The target is a peptidyl-prolyl cis-trans isomerase from the Terrabacteria group.

Target sequence: MKIIKFEIILKDGKKMQAELFPELAPISVENFVNLIKNKYFDGLIFHRVIKDFMIQGGGMDVKMNEKGGLEPIKGEFSINGWNKNATNLKHLPGVLSMARTNDMNSATSQFFIVTGDASFLDGQYASFGKLSNEESLKIALEISNCETTTHDYHDDVPTEPIIIETMNLI

Starting nanobody, numbered sequentially along the chain: QVQLQESGGGLVQAGGSLRLSCTTSGFISSIFKVSWFRQAPGEEREFVGRIKSRDGSTRYADSVKGRFTISRDNAKNTFYLQMNSLKTEDTAVYYCAARDYIGISLYWGQGTQVTVSS

A model of the two together, with the target as the first chain:
């Protein structure tokens, strides 16, 4: 199966390495690769982290302002008529998936990395990649366990911003 | 899609009580939290409180702490806002809003009017 490799470099120097699966979620992967190439994620944060569940980022800056400026993509998951990832890339620790609004075709840049058993999301969110190794998963787990606070109506916001320095295709 | 519908608003005297309902439909297992907001005429929408659906933990605005309680009834797919010791400044349209586990934004009900007379 074709794999596209990339890394997430955090401002503190930590790196997470991951793989994308275009055959499982071609629209989501193409969109994400373009965002990496355009350096869209530079300076954005993981703004929502929940212990034993996931870390979510890729849409908000350090001031909790939405970056925006993107067109939504079609949601690649079972309840929206797409079946290739529901059983082949279940929402288990290390999986990358696209966040969205209540609209099934609203994903743009926000994504999440699963850090606990999130299989109840299978068929409802577009899983499209996974972390490549245990070291990367350990970093995601550390992020999911960080101290959090509230910001306006946002819960689960890291008290110290976890900043994406950049992402690179490998 | 998940849909929300508020009910239970009305006219109540100061010092009185009222319970609002937020009935949910659709893929309700995806709901991470339900929040209540209110908006008085000419003012911005104000956070009142929220309940996380899985563990039931709550958070309240300082203006309503000790007077308002949020709860849920899983069998009825309904969230409640119990409002006690009502004051005239509690007069507003009350909205419930939900966020999915991986939701980017809140999605809203239609609102229900609460009027507290002195």
């Amino acid at each position: 199966m074709k794999i596209i490799k990339f890394e997430i470099i955090l401002k503190d120097g930590k790196k997470m390495q991951a793989e994308l699966f275009p055959e499982l979620a071609p629209i989501s992967v193409e969109n994400f690769v373009n965002l990496i190439k355009n350096k869209y994620f530079d300076g954005l944060i993981f703004h929502r982290v929940i212990k034993d569940f996931m870390i979510q980022g890729g849409g908000m800056d350090v001031k909790m302002n939405e970056k925006g400026g993107l067109e939504p993509i079609k949601g690649e998951f079972s309840i929206n008529g797409w079946n290739k990832n529901a059983t082949n890339l279940k929402h288990l620790p290390g999986v990358l998936s696209m966040a969205r609004t209540n609209d099934m075709n609203s994903a743009t840049s926000q994504f999440f990395i699963v850090t606990g058993d999130a299989s109840f999301l299978d068929g409802q969110y577009a899983s499209f990649g996974k972390l490549s190794n245990e070291e990367s998963l350990k970093i995601a787990l550390e992020i999911s366990n960080c101290e959090t606070t509230t910001h306006d109506y946002h819960d689960d916001v890291p008290t110290e911003p976890i900043i994406i320095e950049t992402m690179n295709l490998i | 899609q998940v849909q929300l519908q508020e009910s239970g608003g009305g006219l109540v005297q100061a010092g009185g009580s009222l319970r609002l309902s937020c009935t949910t439909s659709g893929f309700i297992s995806s709901i991470f939290k339900v929040s209540w907001f209110r908006q008085a005429p000419g003012e911005e929408r104000e956070f009142v409180g929220r309940i996380k659906s899985r563990d039931g933990s709550t958070r309240y605005a300082d203006s309503v702490k000790g007077r308002f309680t949020i709860s849920r009834d899983n069998a009825k797919n309904t969230f409640y806002l119990q409002m006690n010791s009502l004051k005239t400044e509690d007069t507003a349209v009350y909205y419930c809003a939900a966020r999915d586990y991986i939701g980017i934004s809140l999605y809203w009900g239609q609102g229900t009017q609460v009027t507290v007379s002195s």

All structures and binding changes here are computed predictions, not laboratory measurements.

Problem: Is the nanobody's R99L mutant expected to bind the target worse than the starting sequence?

Solution: No, it is predicted to bind better, and it becomes the parent sequence. In the binder's CDR3, R99 rests against target R48, bringing two positive charges together. Leucine only grazes that arginine, so the gain probably comes from relieving repulsion.

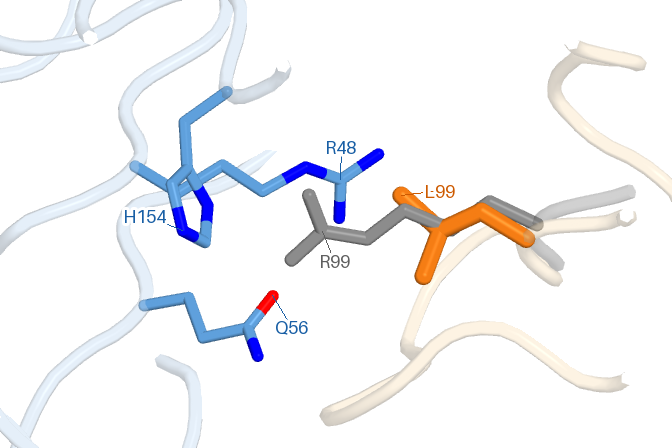
R99L is shown with the old side chain in gray, the new one in orange, and target R48, Q56 and H154 in blue. Dashes in these pictures mark polar contacts in a single prediction; a bond that most other predictions lack is treated as absent in the text.

Problem: Is R50E likely to hurt the interaction with the target?

Solution: Yes, predicted binding weakens, so the parent sequence stays. Binder R50, in CDR2, forms a salt bridge with target D155, and glutamate replaces that attraction with a like charge. Hydrogen bonds from binder K33 and I104 to the target backbone also disappear, and new contacts at binder Q1, S29 and R54 apparently do not compensate.

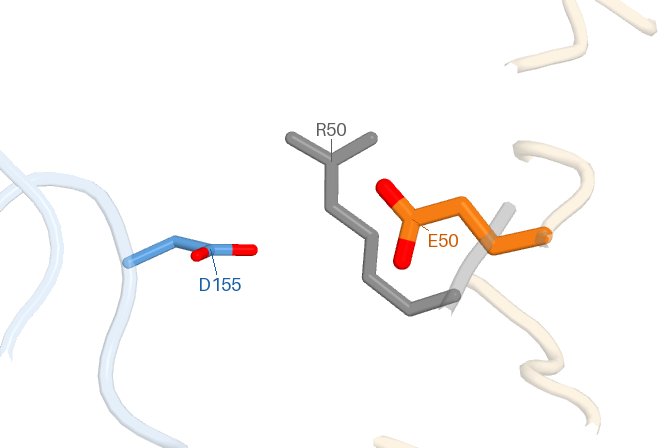
R50E is shown beside target D155.

Problem: If G103H were adopted, would it be worth keeping for binding?

Solution: No, modelled binding declines, and glycine stays. In CDR3, the backbone of binder G103 hydrogen-bonds to target Q56. Histidine instead bonds to the backbone of target T101 and lies against T101 and N102, while binder V2 and I102 lose backbone hydrogen bonds. Making room for a side chain may displace the loop.

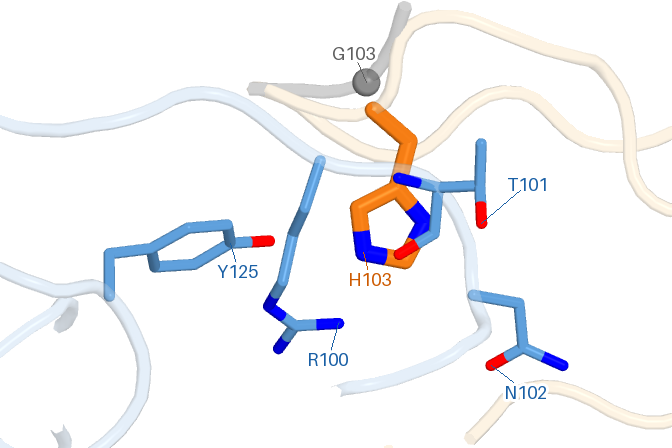
G103H is shown with target R100, T101, N102 and Y125.

Problem: How should the K52N mutant rank against the parent sequence in binding the target?

Solution: Far below it, by prediction, so it is set aside. Binder K52, in CDR2, makes a salt bridge with target D156, whereas the shorter, neutral asparagine finds no lasting partner. Binder K33 picks up D156 but loses its hydrogen bond to target Y153, which suggests that one lysine cannot do the work of both.

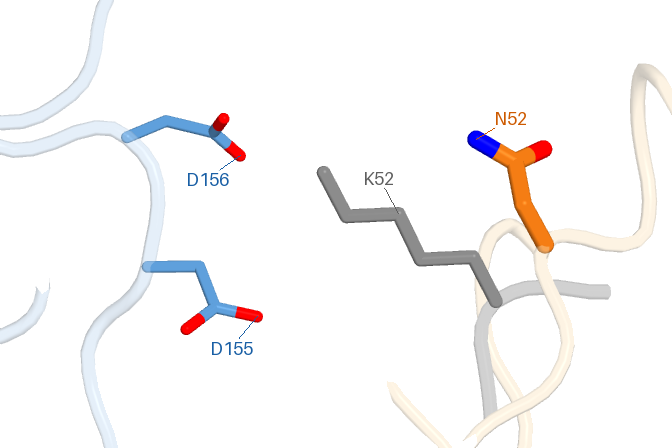
K52N is shown near target D155 and D156.

Problem: Would ordering R59H/D100E give a better binder than the parent sequence?

Solution: No, the predicted binder is far worse, and neither mutation is kept. Binder R59, in CDR2, lies against target T150, hydrogen-bonds to the D152 backbone and pairs with D155, while histidine merely brushes T150. In CDR3, binder D100 makes only light contacts, and glutamate gains a salt bridge with target R100. Losing the arginine may outweigh that gain, but the two effects are not separated.

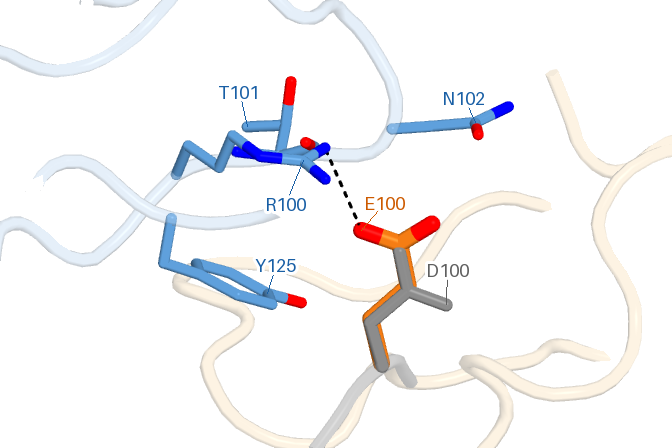
D100E is shown with target R100, T101, N102 and Y125.

Problem: Is the G103T mutant going to bind the target worse?

Solution: Yes, it is predicted to be far worse, and the parent sequence stands. The mutant cannot be placed reliably on the target, so the fate of the glycine's hydrogen bond to target Q56 is unknown. Together with G103H, this suggests that the position needs glycine's small size or backbone freedom.

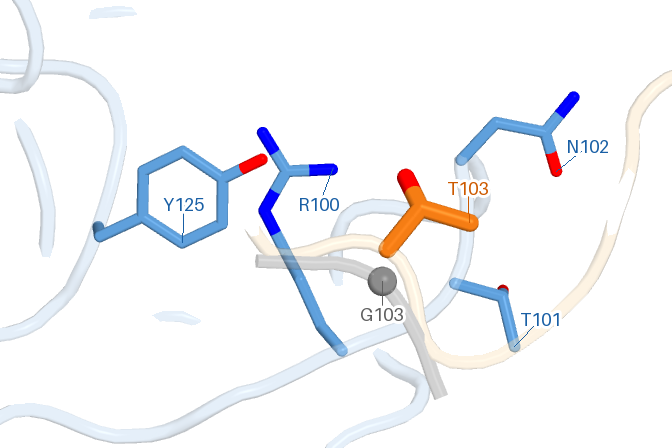
G103T is shown with target R100, T101, N102 and Y125.

Problem: Is I28T/I104T likely to harm the interaction?

Solution: Yes, computed binding is worse, and the pair is dropped. In CDR1, binder I28 has no stable contact, while threonine hydrogen-bonds to target R100 and N102 and touches M104. In CDR3, binder T104 still meets target A99, R100 and Q110 but lacks isoleucine's contact with T101 and backbone bond to R100. Binder Q1 and V2 also lose their original contacts with target N102. Neither mutation can be blamed alone.

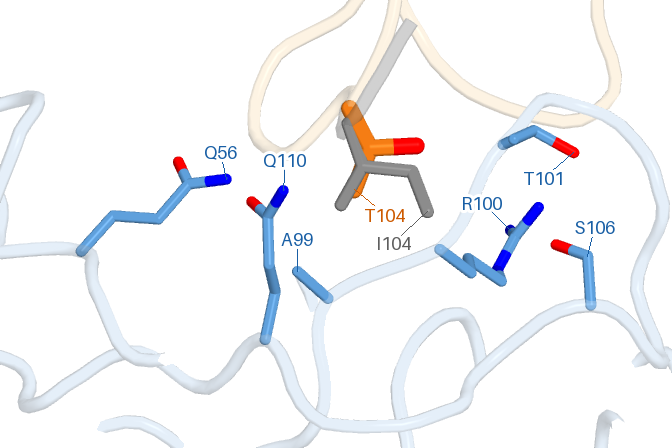
I104T is shown among target Q56, A99, R100, T101, S106 and Q110.

Problem: Would R59Q be worth keeping for binding purposes?

Solution: No, predicted binding falls, and arginine stays. Glutamine holds none of binder R59's contacts with target T150, D152 and D155, and binder K33, I102 and I104 lose hydrogen bonds to the target backbone. This single mutation shows that position 59 matters by itself in the predictions, probably because the acidic target loop favors a long, positive side chain.

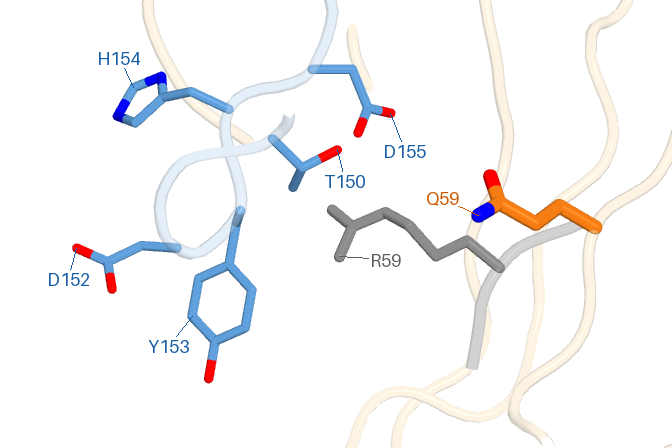
R59Q is shown with target T150, D152, Y153, H154 and D155.

Problem: Where should the D100N/Y107N mutant rank against the parent sequence?

Solution: Above it in predicted binding, so both CDR3 mutations join R99L in the parent sequence. Binder N100, like the aspartate before it, only skims target R48, N102 and Y125, with a light touch shifting from target R100 to T101. Binder residue 107 rests on target N102 as either tyrosine or asparagine. These contacts do not explain the gain.

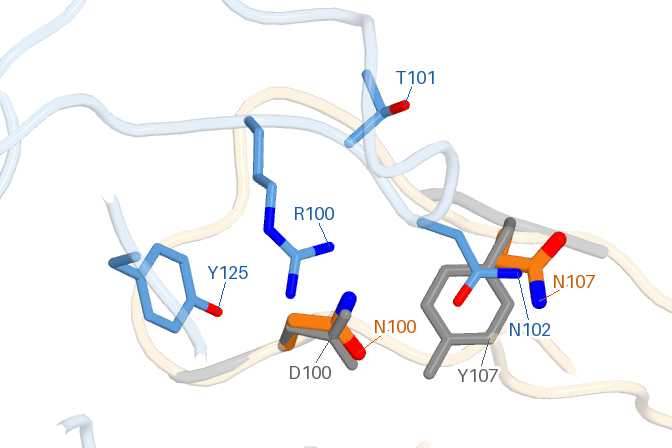
D100N/Y107N is shown with target R100, T101, N102 and Y125.

Problem: Would ordering N107Y give a better binder than the current one?

Solution: No, the two are predicted to be about equivalent, and N107 stays. Both side chains lie against target N102. Since restoring tyrosine makes little difference, D100N probably accounts for the preceding gain.

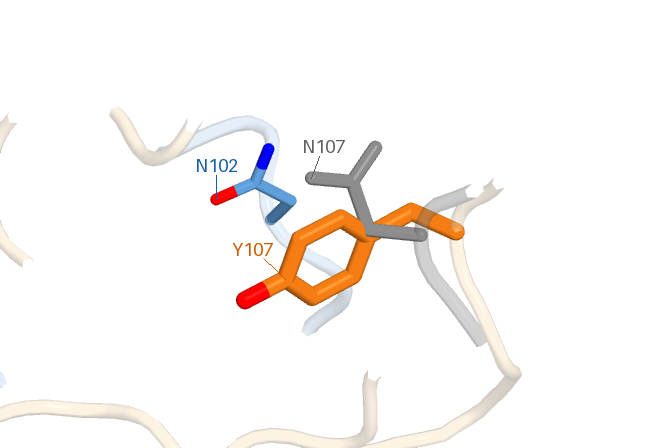
N107Y is shown beside target N102.

Problem: Is the L99V mutant expected to bind the target worse?

Solution: Yes, far worse in the prediction, so leucine is retained. Valine loses leucine's slight touch on target R48, and binder I102 loses its backbone hydrogen bond with target R100. Removing the original positive charge is apparently not enough. Leucine may support the shape of CDR3 in a way that the shorter, beta-branched valine cannot.

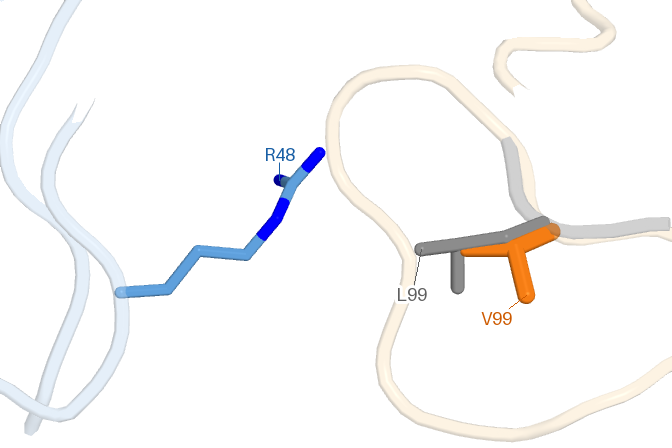
L99V is shown beside target R48.

Problem: Is K33Y likely to hurt the interaction with the target?

Solution: Yes, the predicted loss is large, and the mutation is not kept. Binder K33, in CDR1, hydrogen-bonds to the backbone of target Y153 and forms a salt bridge with D155. Tyrosine preserves the hydrogen bond but not the salt bridge, which points to the charge as the important feature.

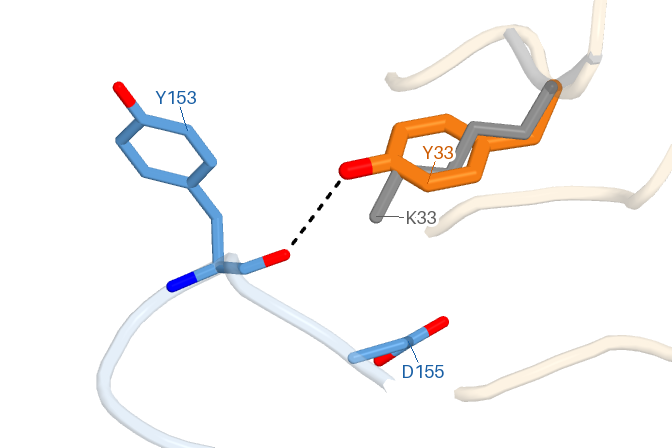
K33Y is shown with target Y153 and D155.

Problem: If I104T were adopted alone, would it be worth keeping?

Solution: Yes, modelled binding improves, and it enters the parent sequence. Threonine keeps isoleucine's contacts with target A99, R100 and Q110, including the backbone bond to R100, and adds a hydrogen bond to the T101 backbone. Binder N100 also gains a hydrogen bond to target N102. A small hydroxyl side chain seems to suit this site when it can reach the target backbone. That bond is absent in I28T/I104T, whose decline may reflect I28T or the different parent sequence.

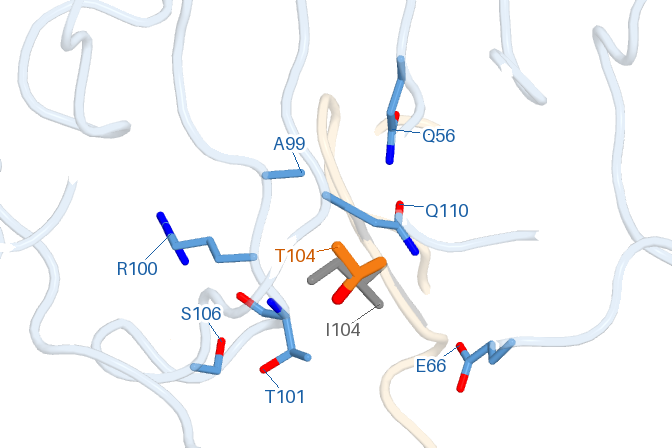
I104T is shown among target Q56, E66, A99, R100, T101, S106 and Q110.

Problem: How should the F27W/T104I mutant rank against the parent sequence?

Solution: Far below it in computed binding, so neither mutation is carried forward. In CDR1, tryptophan touches target I79 and Q124 just as binder F27 does. Isoleucine gives up the hydrogen bond to target T101, undoing the previous gain. The size of the drop suggests that the larger ring adds a cost, though its contacts show no cause and F27W is not tested alone.

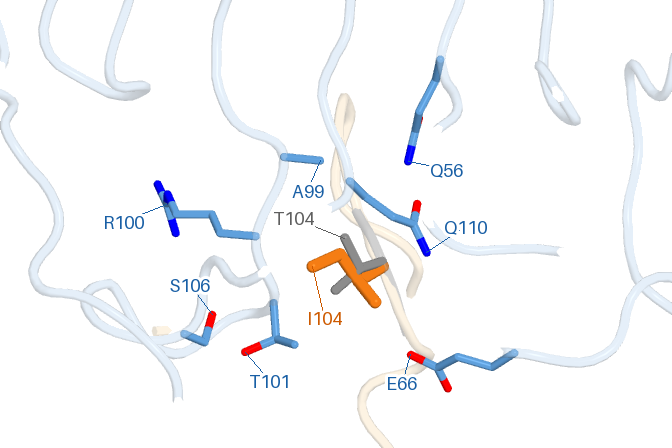
T104I is shown among target Q56, E66, A99, R100, T101, S106 and Q110.

Problem: Would ordering F32D give a better binder than the parent sequence?

Solution: No, a far worse binder is predicted, and phenylalanine stays. Binder F32, in CDR1, sits against target R48 and I50. Aspartate gains a salt bridge with R48 but gives up that packing and brings a negative charge near target D156. Binder N100 and I102 also lose hydrogen bonds to target N102 and Y125, respectively. The new charge pair seems too little to repay these costs.

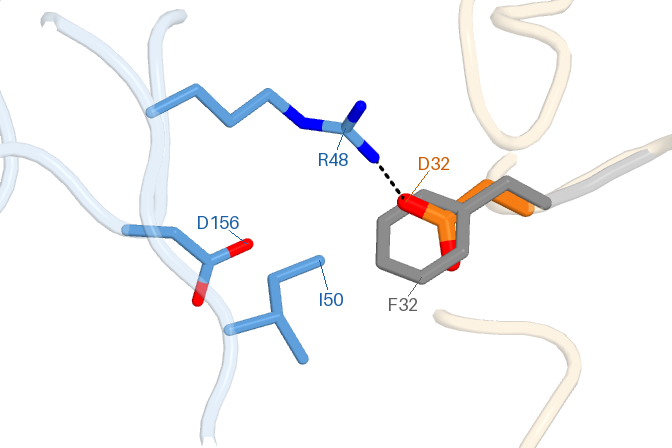
F32D is shown with target R48, I50 and D156.

The best design in the series is R99L/D100N/I104T/Y107N, which has a confidently modelled interface and is predicted to bind far better than the start.

Final sequence: QVQLQESGGGLVQAGGSLRLSCTTSGFISSIFKVSWFRQAPGEEREFVGRIKSRDGSTRYADSVKGRFTISRDNAKNTFYLQMNSLKTEDTAVYYCAALNYIGTSLNWGQGTQVTVSS

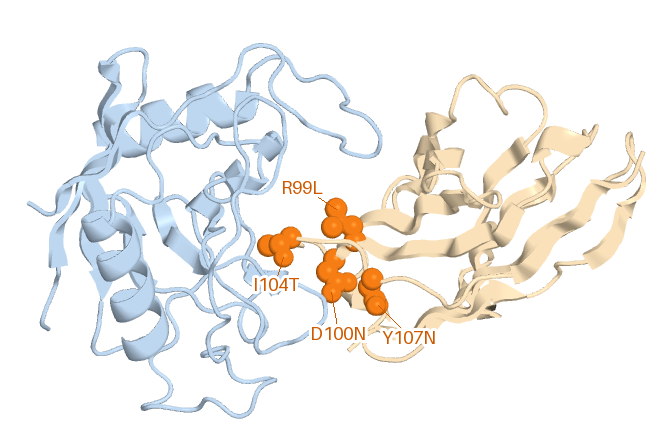
The final complex shows the target in pale blue and the binder in pale orange, with the R99L/D100N/I104T/Y107N side chains as orange spheres.

Against this target, the predictions favor positive charge facing the acidic loop. Binder K33, R50 and R59 pair with target D155, and binder K52 pairs with target D156. They also favor nonpolar packing, with binder F32 on target R48 and I50. In the modelled complex, binder Y101 lies against target F53 and F120, and binder I102 sits among target F53, M54, A99, F112, L121 and Y125, although neither position is varied. Binder F27 covers target I79 and Q124, while binder F37, F47 and L106 meet target Y153.

Elsewhere in CDR3, the predictions prefer leucine at 99, asparagine at 100, glycine at 103 and a threonine at 104 that hydrogen-bonds to the target backbone, while 107 accepts asparagine or tyrosine. They disfavor arginine or valine at 99, adding a side chain at 103, trading the ring at 32 for an acid, and neutralizing or reversing the positive charges that face target D155 and D156.